# Changing a minibinder against ribosomal protein bS20

The target is small ribosomal subunit protein bS20 from a Chloroflexota bacterium.

Target sequence: MPSEKARRTSVKKAERNKATRSLAKSIVSRTRKAIASGDMEAANTANAEAASVLDKAVKKGSLHPNNAARRKSRLATQVSRLV

Starting binder sequence: MPRRGRRRSFEELIAELERLKGLADLLNSELEETKREIRYFARRYRELRRRGDERAARRAAAAYRIFLNFERTIRRIFRKIAEKMGEIERELRS

Predicted starting complex, target first:
Amino acid sequence: MPSEKARRTSVKKAERNKATRSLAKSIVSRTRKAIASGDMEAANTANAEAASVLDKAVKKGSLHPNNAARRKSRLATQVSRLV
Amino acid sequence: MPRRGRRRSFEELIAELERLKGLADLLNSELEETKREIRYFARRYRELRRRGDERAARRAAAAYRIFLNFERTIRRIFRKIAEKMGEIERELRS
């Protein structure tokens, strides 16, 4: 069985990967929502942002958590007001 | 196969493969949802045309085209993931 230290390191990596997937899922979901709402300018912008975020996620192991959290919060507020 | 710079350990390669598999699973799920939206707006467009609601039909067609572009984006990213996973699998065999 792996050592306790090796297990704790694996848990930390899993947490970062979960955050990256959650951010990517949020961007993709927001793009679909904008498209469905009929706001085509917002949809095109979100699509371009999703492409950029996903490209970076493939190249790097994860996105910077602080920056991602602030961006996600502001976007969620904007979407909430539109609906 | 030697790489330029630091060689990655077995554990590093396995971790990267797992990360890429997680991203691939996410994209596969989002691709299926996007394909459902494409089918929906294609049907919606035809229905709205039959009803004579041309303004709504144009909006449905616009949504259809944007979802097609989104599908193309998802498929492009999926190919990049597959390429990187292939590189890792080859390195593991060397």
């Amino acid at each position: 069985m792996p050592s306790e230290k090796a297990r704790r390191t694996s848990v930390k990596k899993a947490e970062r990967n979960k955050a990256t997937r959650s951010l990517a899922k949020s961007i993709v979901s927001r793009t679909r929502k904008a498209i469905a709402s009929g706001d085509m300018e917002a949809a095109n912008t979100a699509n371009a942002e999703a492409a950029s975020v996903l490209d970076k996620a493939v190249k790097k192991g994860s996105l910077h958590p602080n920056n991602a959290a602030r961006r996600k919060s502001r976007l969620a507020t904007q979407v909430s007001r539109l609906v | 196969m030697p790489r330029r710079g630091r060689r990655r350990s077995f554990e590093e390669l396995i971790a990267e493969l797992e990360r890429l598999k997680g991203l691939a699973d996410l994209l596969n799920s989002e691709l299926e949802e996007t394909k459902r939206e494409i089918r929906y707006f294609a049907r919606r467009y035809r229905e709205l045309r039959r009803r004579g609601d041309e303004r709504a039909a144009r909006r449905a067609a616009a949504a259809y085209r944007i979802f097609l572009n989104f599908e193309r984006t998802i498929r492009r990213i999926f190919r990049k993931i597959a390429e990187k996973m292939g590189e890792i699998e080859r390195e593991l065999r060397s």

Every structure and outcome here is computed rather than measured, with each effect judged by comparing predicted interfaces.

Mutant 1. Is changing the binder's arginine 19 to tyrosine and threonine 73 to asparagine predicted to improve on the starting design? Result: Yes, an improvement, and this mutant becomes the incumbent. Tyr19 keeps arginine's contacts with target Asn17 and the Ala57 backbone, and trades Val58 and Lys60 for Thr20, Arg21 and Gly61. Position 73 leaves target Ala51 to hydrogen-bond with Asn47. The ring's broad surface, the new polar bond or both may help.

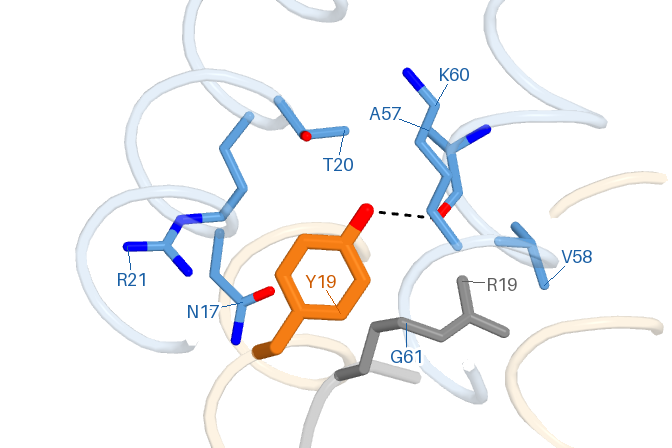
Arginine 19 (gray) to tyrosine (orange), with target residues including Asn17, Arg21 and Ala57 in blue. Throughout, dashed lines are the polar contacts of just the one model drawn; some don't hold up in repeat predictions, and the text doesn't count them.

Mutant 2. After changing tyrosine 19 to serine and phenylalanine 67 to isoleucine, is the binder expected to attach better? Result: No, less well. Ser19 reaches only target Asn17, while Ile67 keeps target Ile35 but loses Arg32 and Ala36. The binder shifts and finds other contacts, which apparently cannot replace what one or both rings provide.

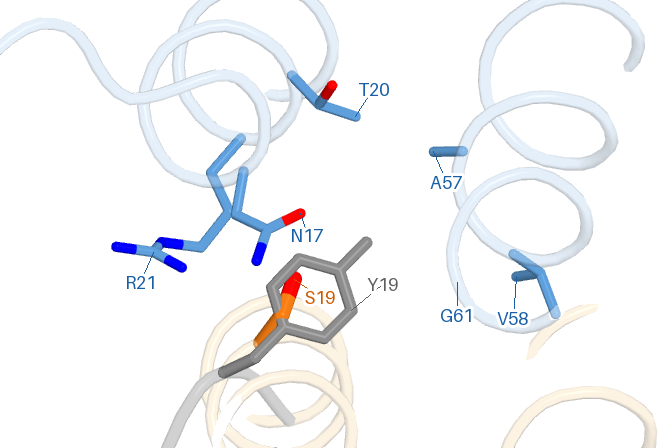
Tyrosine 19 to serine, beside target Asn17, Thr20, Arg21 and Ala57.

Mutant 3. Would changing phenylalanine 70 to leucine give a better predicted binder? Result: Yes, an improvement, and it is carried forward. Phe70 lies against target Val28, Thr31, Arg32, Ile35 and Asn47, whereas Leu70 touches Ile27 and Asn47. The binder moves, bringing its Glu30 against target Lys25 and its Glu33 against target Val28, although its Tyr19 loses some contacts. A smaller hydrophobic side chain may let the helices settle more comfortably.

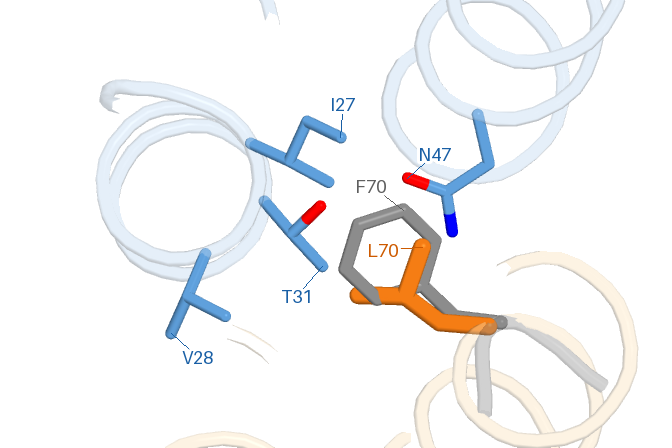
Phenylalanine 70 to leucine near target Ile27, Val28, Thr31 and Asn47, with the old binder laid onto the new pose.

Mutant 4. Better, worse or a tie: what is the prediction for arginine 6 to tyrosine with lysine 80 to tyrosine? Result: Worse. Binder position 6, in a loop, has no lasting target contact either way. Position 80 exchanges a salt bridge with target Asp55 for contact with Val58 and Lys59. A bulky ring may suit this spot less than a flexible polar chain, though the loop change could also contribute.

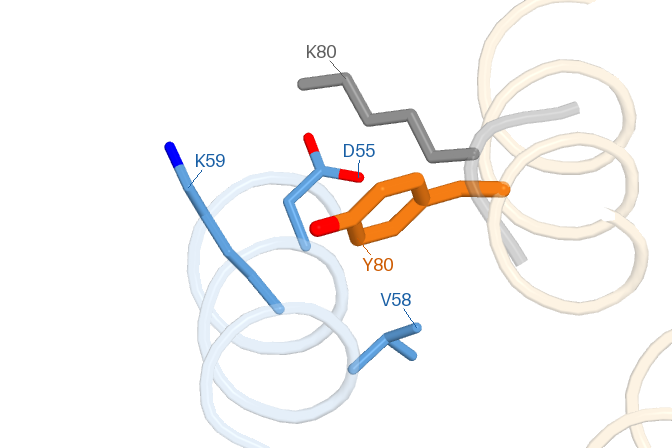
Lysine 80 to tyrosine, beside target Asp55, Val58 and Lys59.

Mutant 5. Is arginine 3 to proline with isoleucine 66 to glycine predicted to improve on the incumbent? Result: Yes, an improvement, and both changes stay. Loop position 3 has no steady target contact before or after. Ile66 rests on target Ile35, Met40 and Ala43, while Gly66 uses its backbone to hydrogen-bond with target Asn47. The binder shifts, and its Tyr19 regains a bond to the target's Ala57 backbone. Removing a side chain may allow a closer approach, but neither change is tested alone.

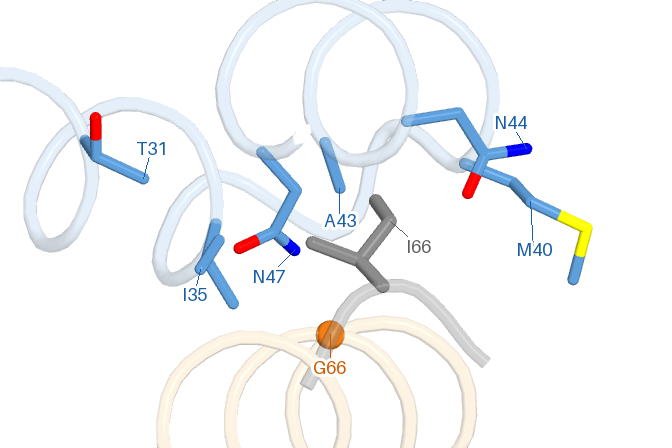
Isoleucine 66 to glycine, near target Ile35, Met40, Ala43 and Asn47.

Mutant 6. Is the binder expected to attach better after changing arginine 65 to asparagine? Result: No, about as before, so the incumbent stays. Arg65 only grazes target Met40, and the shorter Asn65 has no consistent partner. Such a marginal contact probably contributes little.

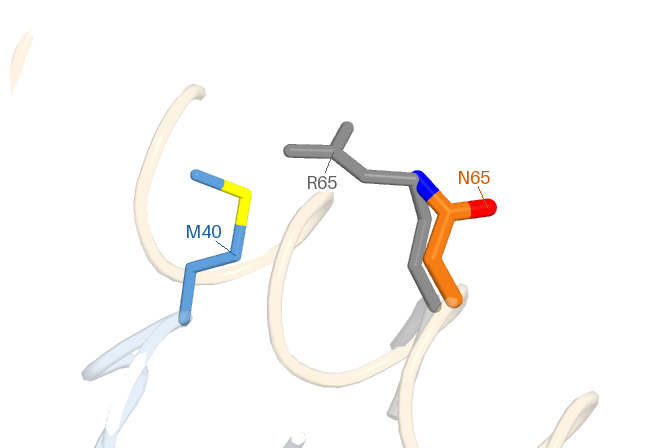
Arginine 65 to asparagine, with target Met40.

Mutant 7. Would swapping the incumbent for a phenylalanine 41 to valine mutant improve predicted binding? Result: No, it is a sideways move. Valine loses the ring's contact with target Ala36, while binder Glu30 and Leu70 gain contacts with target Arg32. These may compensate, or the lost contact may matter little.

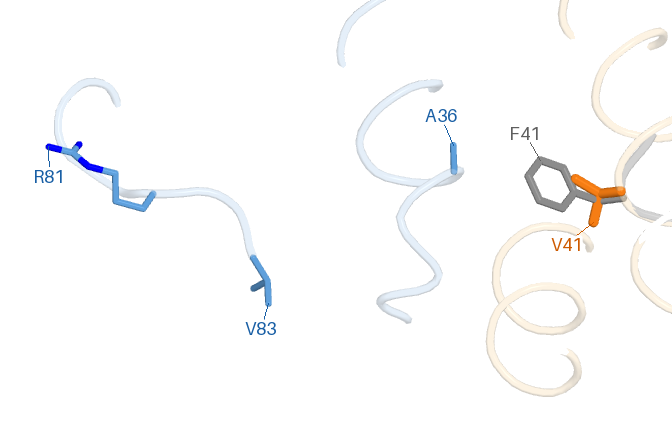
Phenylalanine 41 to valine, with target Ala36, Arg81 and Val83.

Mutant 8. Is serine 9 to threonine with asparagine 69 to isoleucine predicted to be better, worse or tied? Result: Tied. Loop position 9 has no regular target partner in either form. Ile69 rests against target Asn47, which Asn69 only brushes, but binder Asn73 loses its hydrogen bond to that residue's backbone. Gain and loss may cancel.

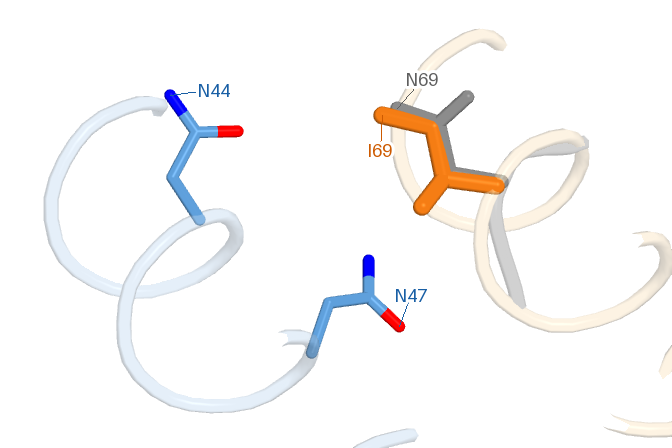
Asparagine 69 to isoleucine near target Asn44 and Asn47, with the old binder laid onto the new pose.

Mutant 9. Is asparagine 69 to isoleucine alone a predicted improvement on the incumbent? Result: No, roughly equal. Ile69 again meets target Asn47, and binder Asn73 again loses its bond to the target backbone. Binder Leu70 also leaves target Val28. The exchange around Asn47 therefore occurs without the loop change, and Asn69 stays.

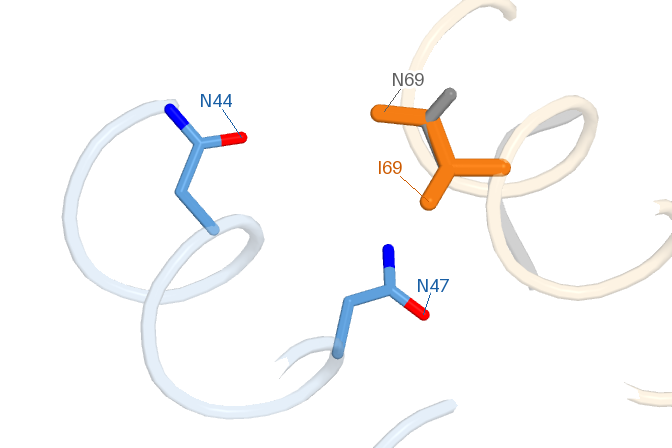
Asparagine 69 to isoleucine, beside target Asn44 and Asn47.

Mutant 10. With phenylalanine 41 changed to isoleucine, does the modelled binder attach better? Result: No, about as before. The contact with target Ala36 disappears and the binder shifts. Since valine gives the same outcome, the ring seems dispensable here, though the incumbent keeps it.

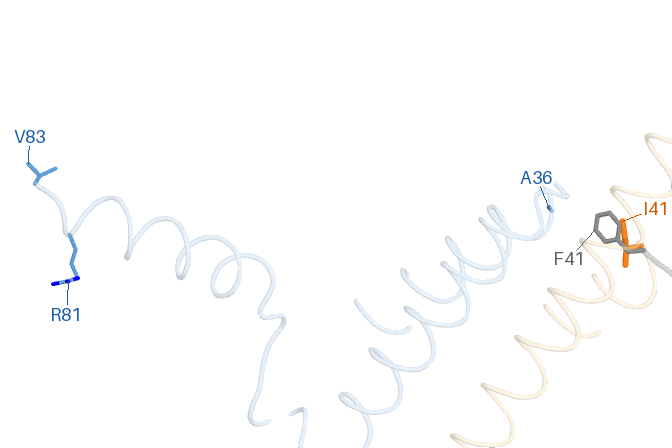
Phenylalanine 41 to isoleucine, with target Ala36, Arg81 and Val83.

Mutant 11. Would adopting glutamate 16 to leucine and lysine 84 to glutamine improve predicted binding? Result: No, it is a lateral move. Leu16 reaches target Gly61, where glutamate has no steady contact. Gln84 keeps lysine's contact with target Val58, hydrogen-bonds to its backbone and touches Ser62. The added contacts do not explain the unchanged outcome.

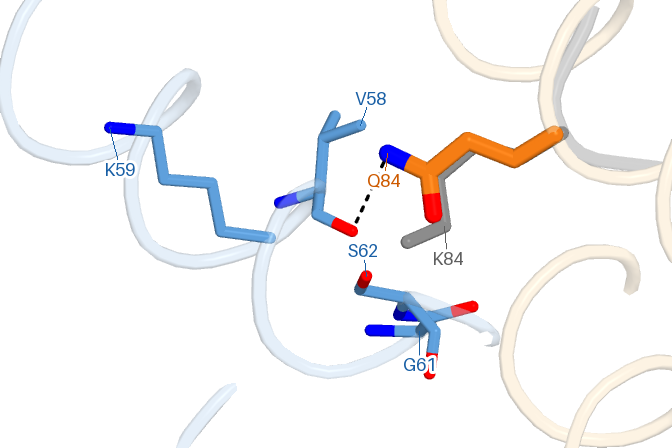
Lysine 84 to glutamine, near target Val58, Lys59, Gly61 and Ser62.

Mutant 12. Better, worse or a tie: how is isoleucine 77 to threonine with lysine 80 to glutamine predicted to fare? Result: A tie. Thr77 keeps target Leu54 but loses Asp55 and Val58, and Gln80 only skims those last residues as the binder shifts. The salt bridge from position 80 to target Asp55 thus seems dispensable here, which suggests its loss alone may not explain mutant 4.

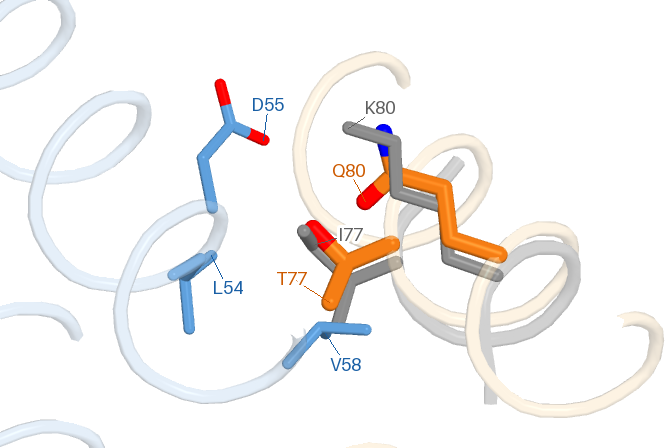
Isoleucine 77 to threonine and lysine 80 to glutamine, beside target Leu54, Asp55 and Val58.

Mutant 13. Is glutamate 16 to aspartate predicted to improve on the incumbent? Result: No, roughly equal. Asp16 forms a salt bridge with target Lys13 that glutamate lacks, while binder Leu23 and Leu70 lose touch with target Arg21 and Val28, respectively. Those losses may offset the bridge, and charge pairs often gain little when water competes for them.

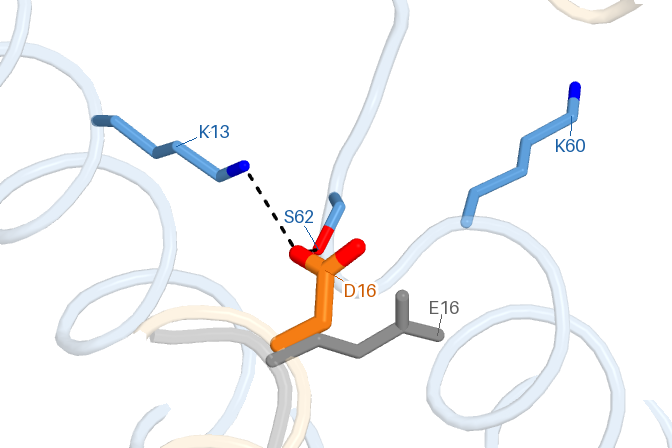
Glutamate 16 to aspartate, with target Lys13, Lys60 and Ser62.

Mutant 14. After changing isoleucine 81 to valine and lysine 84 to arginine, is the binder expected to attach better? Result: No, about as before. Both original residues lean on target Val58. Val81 hardly reaches it, and Arg84 instead brushes target Ser62, Leu63 and His64. The binder repositions, and new contacts, including its Phe78 against target Val79, may make up the difference.

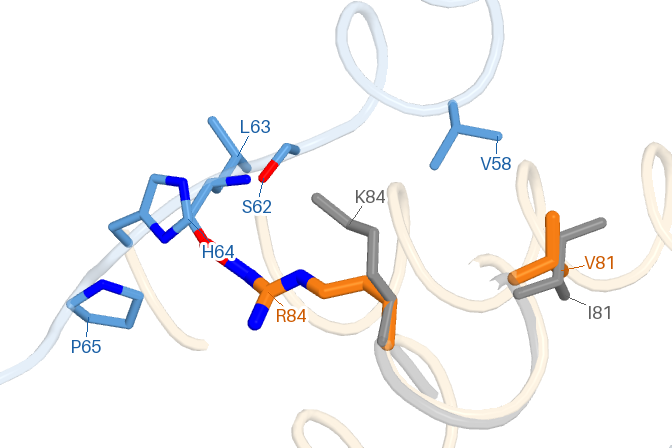
Isoleucine 81 to valine and lysine 84 to arginine near target Val58, Ser62, Leu63 and His64, with the old binder laid onto the new pose.

Mutant 15. Would changing leucine 23 to serine and glutamate 30 to tyrosine give a better predicted binder? Result: No, a large setback. In the incumbent, Leu23 sits against target Arg21, Ala57 and Val58, while Glu30 touches target Val28 and forms a salt bridge with Arg32. The mutant cannot be placed reliably on the target, so its contacts are unknown. Lost hydrophobic packing, lost charge pairing or tyrosine's bulk could each be responsible.

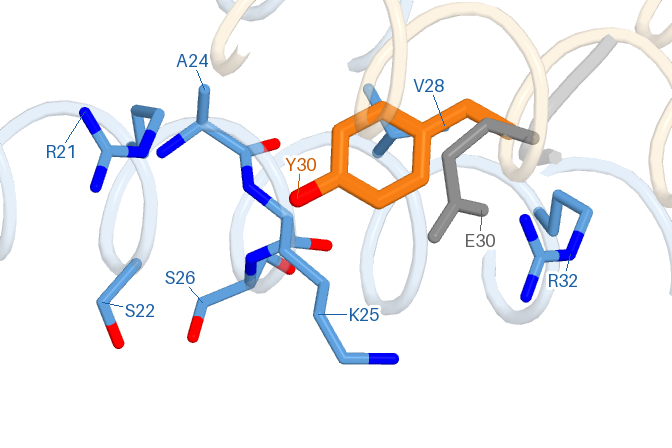
Glutamate 30 to tyrosine near target Lys25, Val28 and Arg32, with the mutant laid onto the earlier design's pose.

Mutant 16. Is arginine 59 to isoleucine predicted to be better, worse or tied? Result: Tied. Arg59 lightly touches target Ser37 and Gly38, and Ile59 just reaches Gly38. Although the binder shifts, this position seems too peripheral for the swap from charged to hydrophobic to matter.

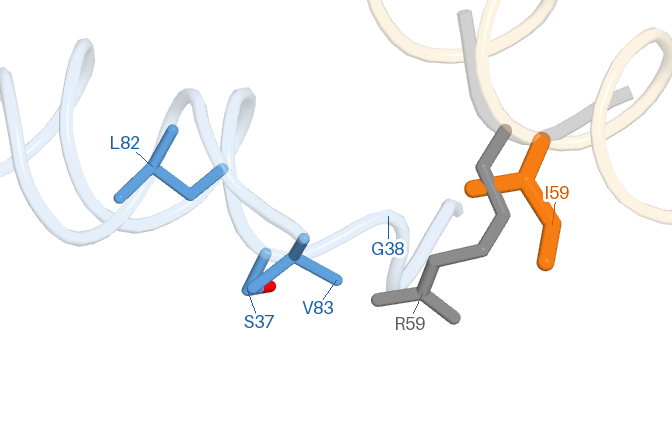
Arginine 59 to isoleucine, with target residues including Ser37 and Gly38.

The best design overall is mutant 5, which has a confidently modelled interface and is predicted to be far better than the start. It carries arginine 3 to proline, arginine 19 to tyrosine, isoleucine 66 to glycine, phenylalanine 70 to leucine and threonine 73 to asparagine.

Final binder sequence: MPPRGRRRSFEELIAELEYLKGLADLLNSELEETKREIRYFARRYRELRRRGDERAARRAAAAYRGFLNLERNIRRIFRKIAEKMGEIERELRS

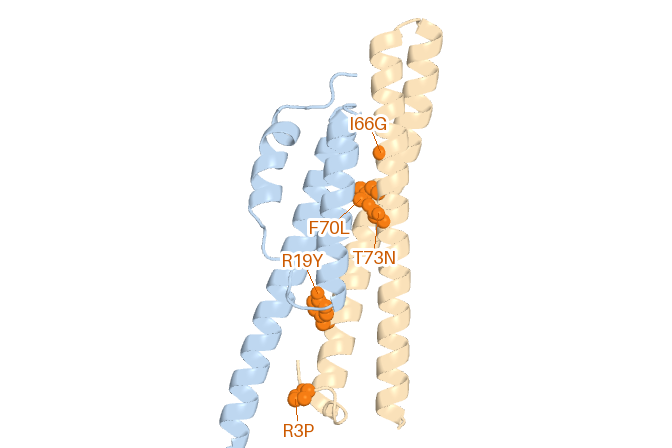
The final complex, with the target in pale blue, the binder in pale orange and side chains that differ from the start as orange spheres.

What does this target want from a binder? On the binder's first helix, the predictions favor an aromatic Tyr19 against target Asn17, Thr20 and Arg21, a hydrophobic Leu23 against target Ala57 and Val58, and an acidic Glu30 facing target Arg32. On the second, they favor Phe67 over target Ile35 and Ala36, the moderately sized Leu70 against target Val28, Thr31 and Ile35, and a tiny Gly66 and polar Asn73 hydrogen-bonding to target Asn47. Of these preferences, only leucine at 70 is tested on its own.

The predictions argue against shrinking binder residues 19 and 67 together, against tyrosines at both 6 and 80, and above all against serine at 23 with tyrosine at 30. The changes tried at binder positions 9, 16, 41, 59, 65, 69, 77, 81 and 84 make little difference, even when they add contacts. Overall, the predictions appear to favor a good fit in the middle of the interface over extra contacts around its edges.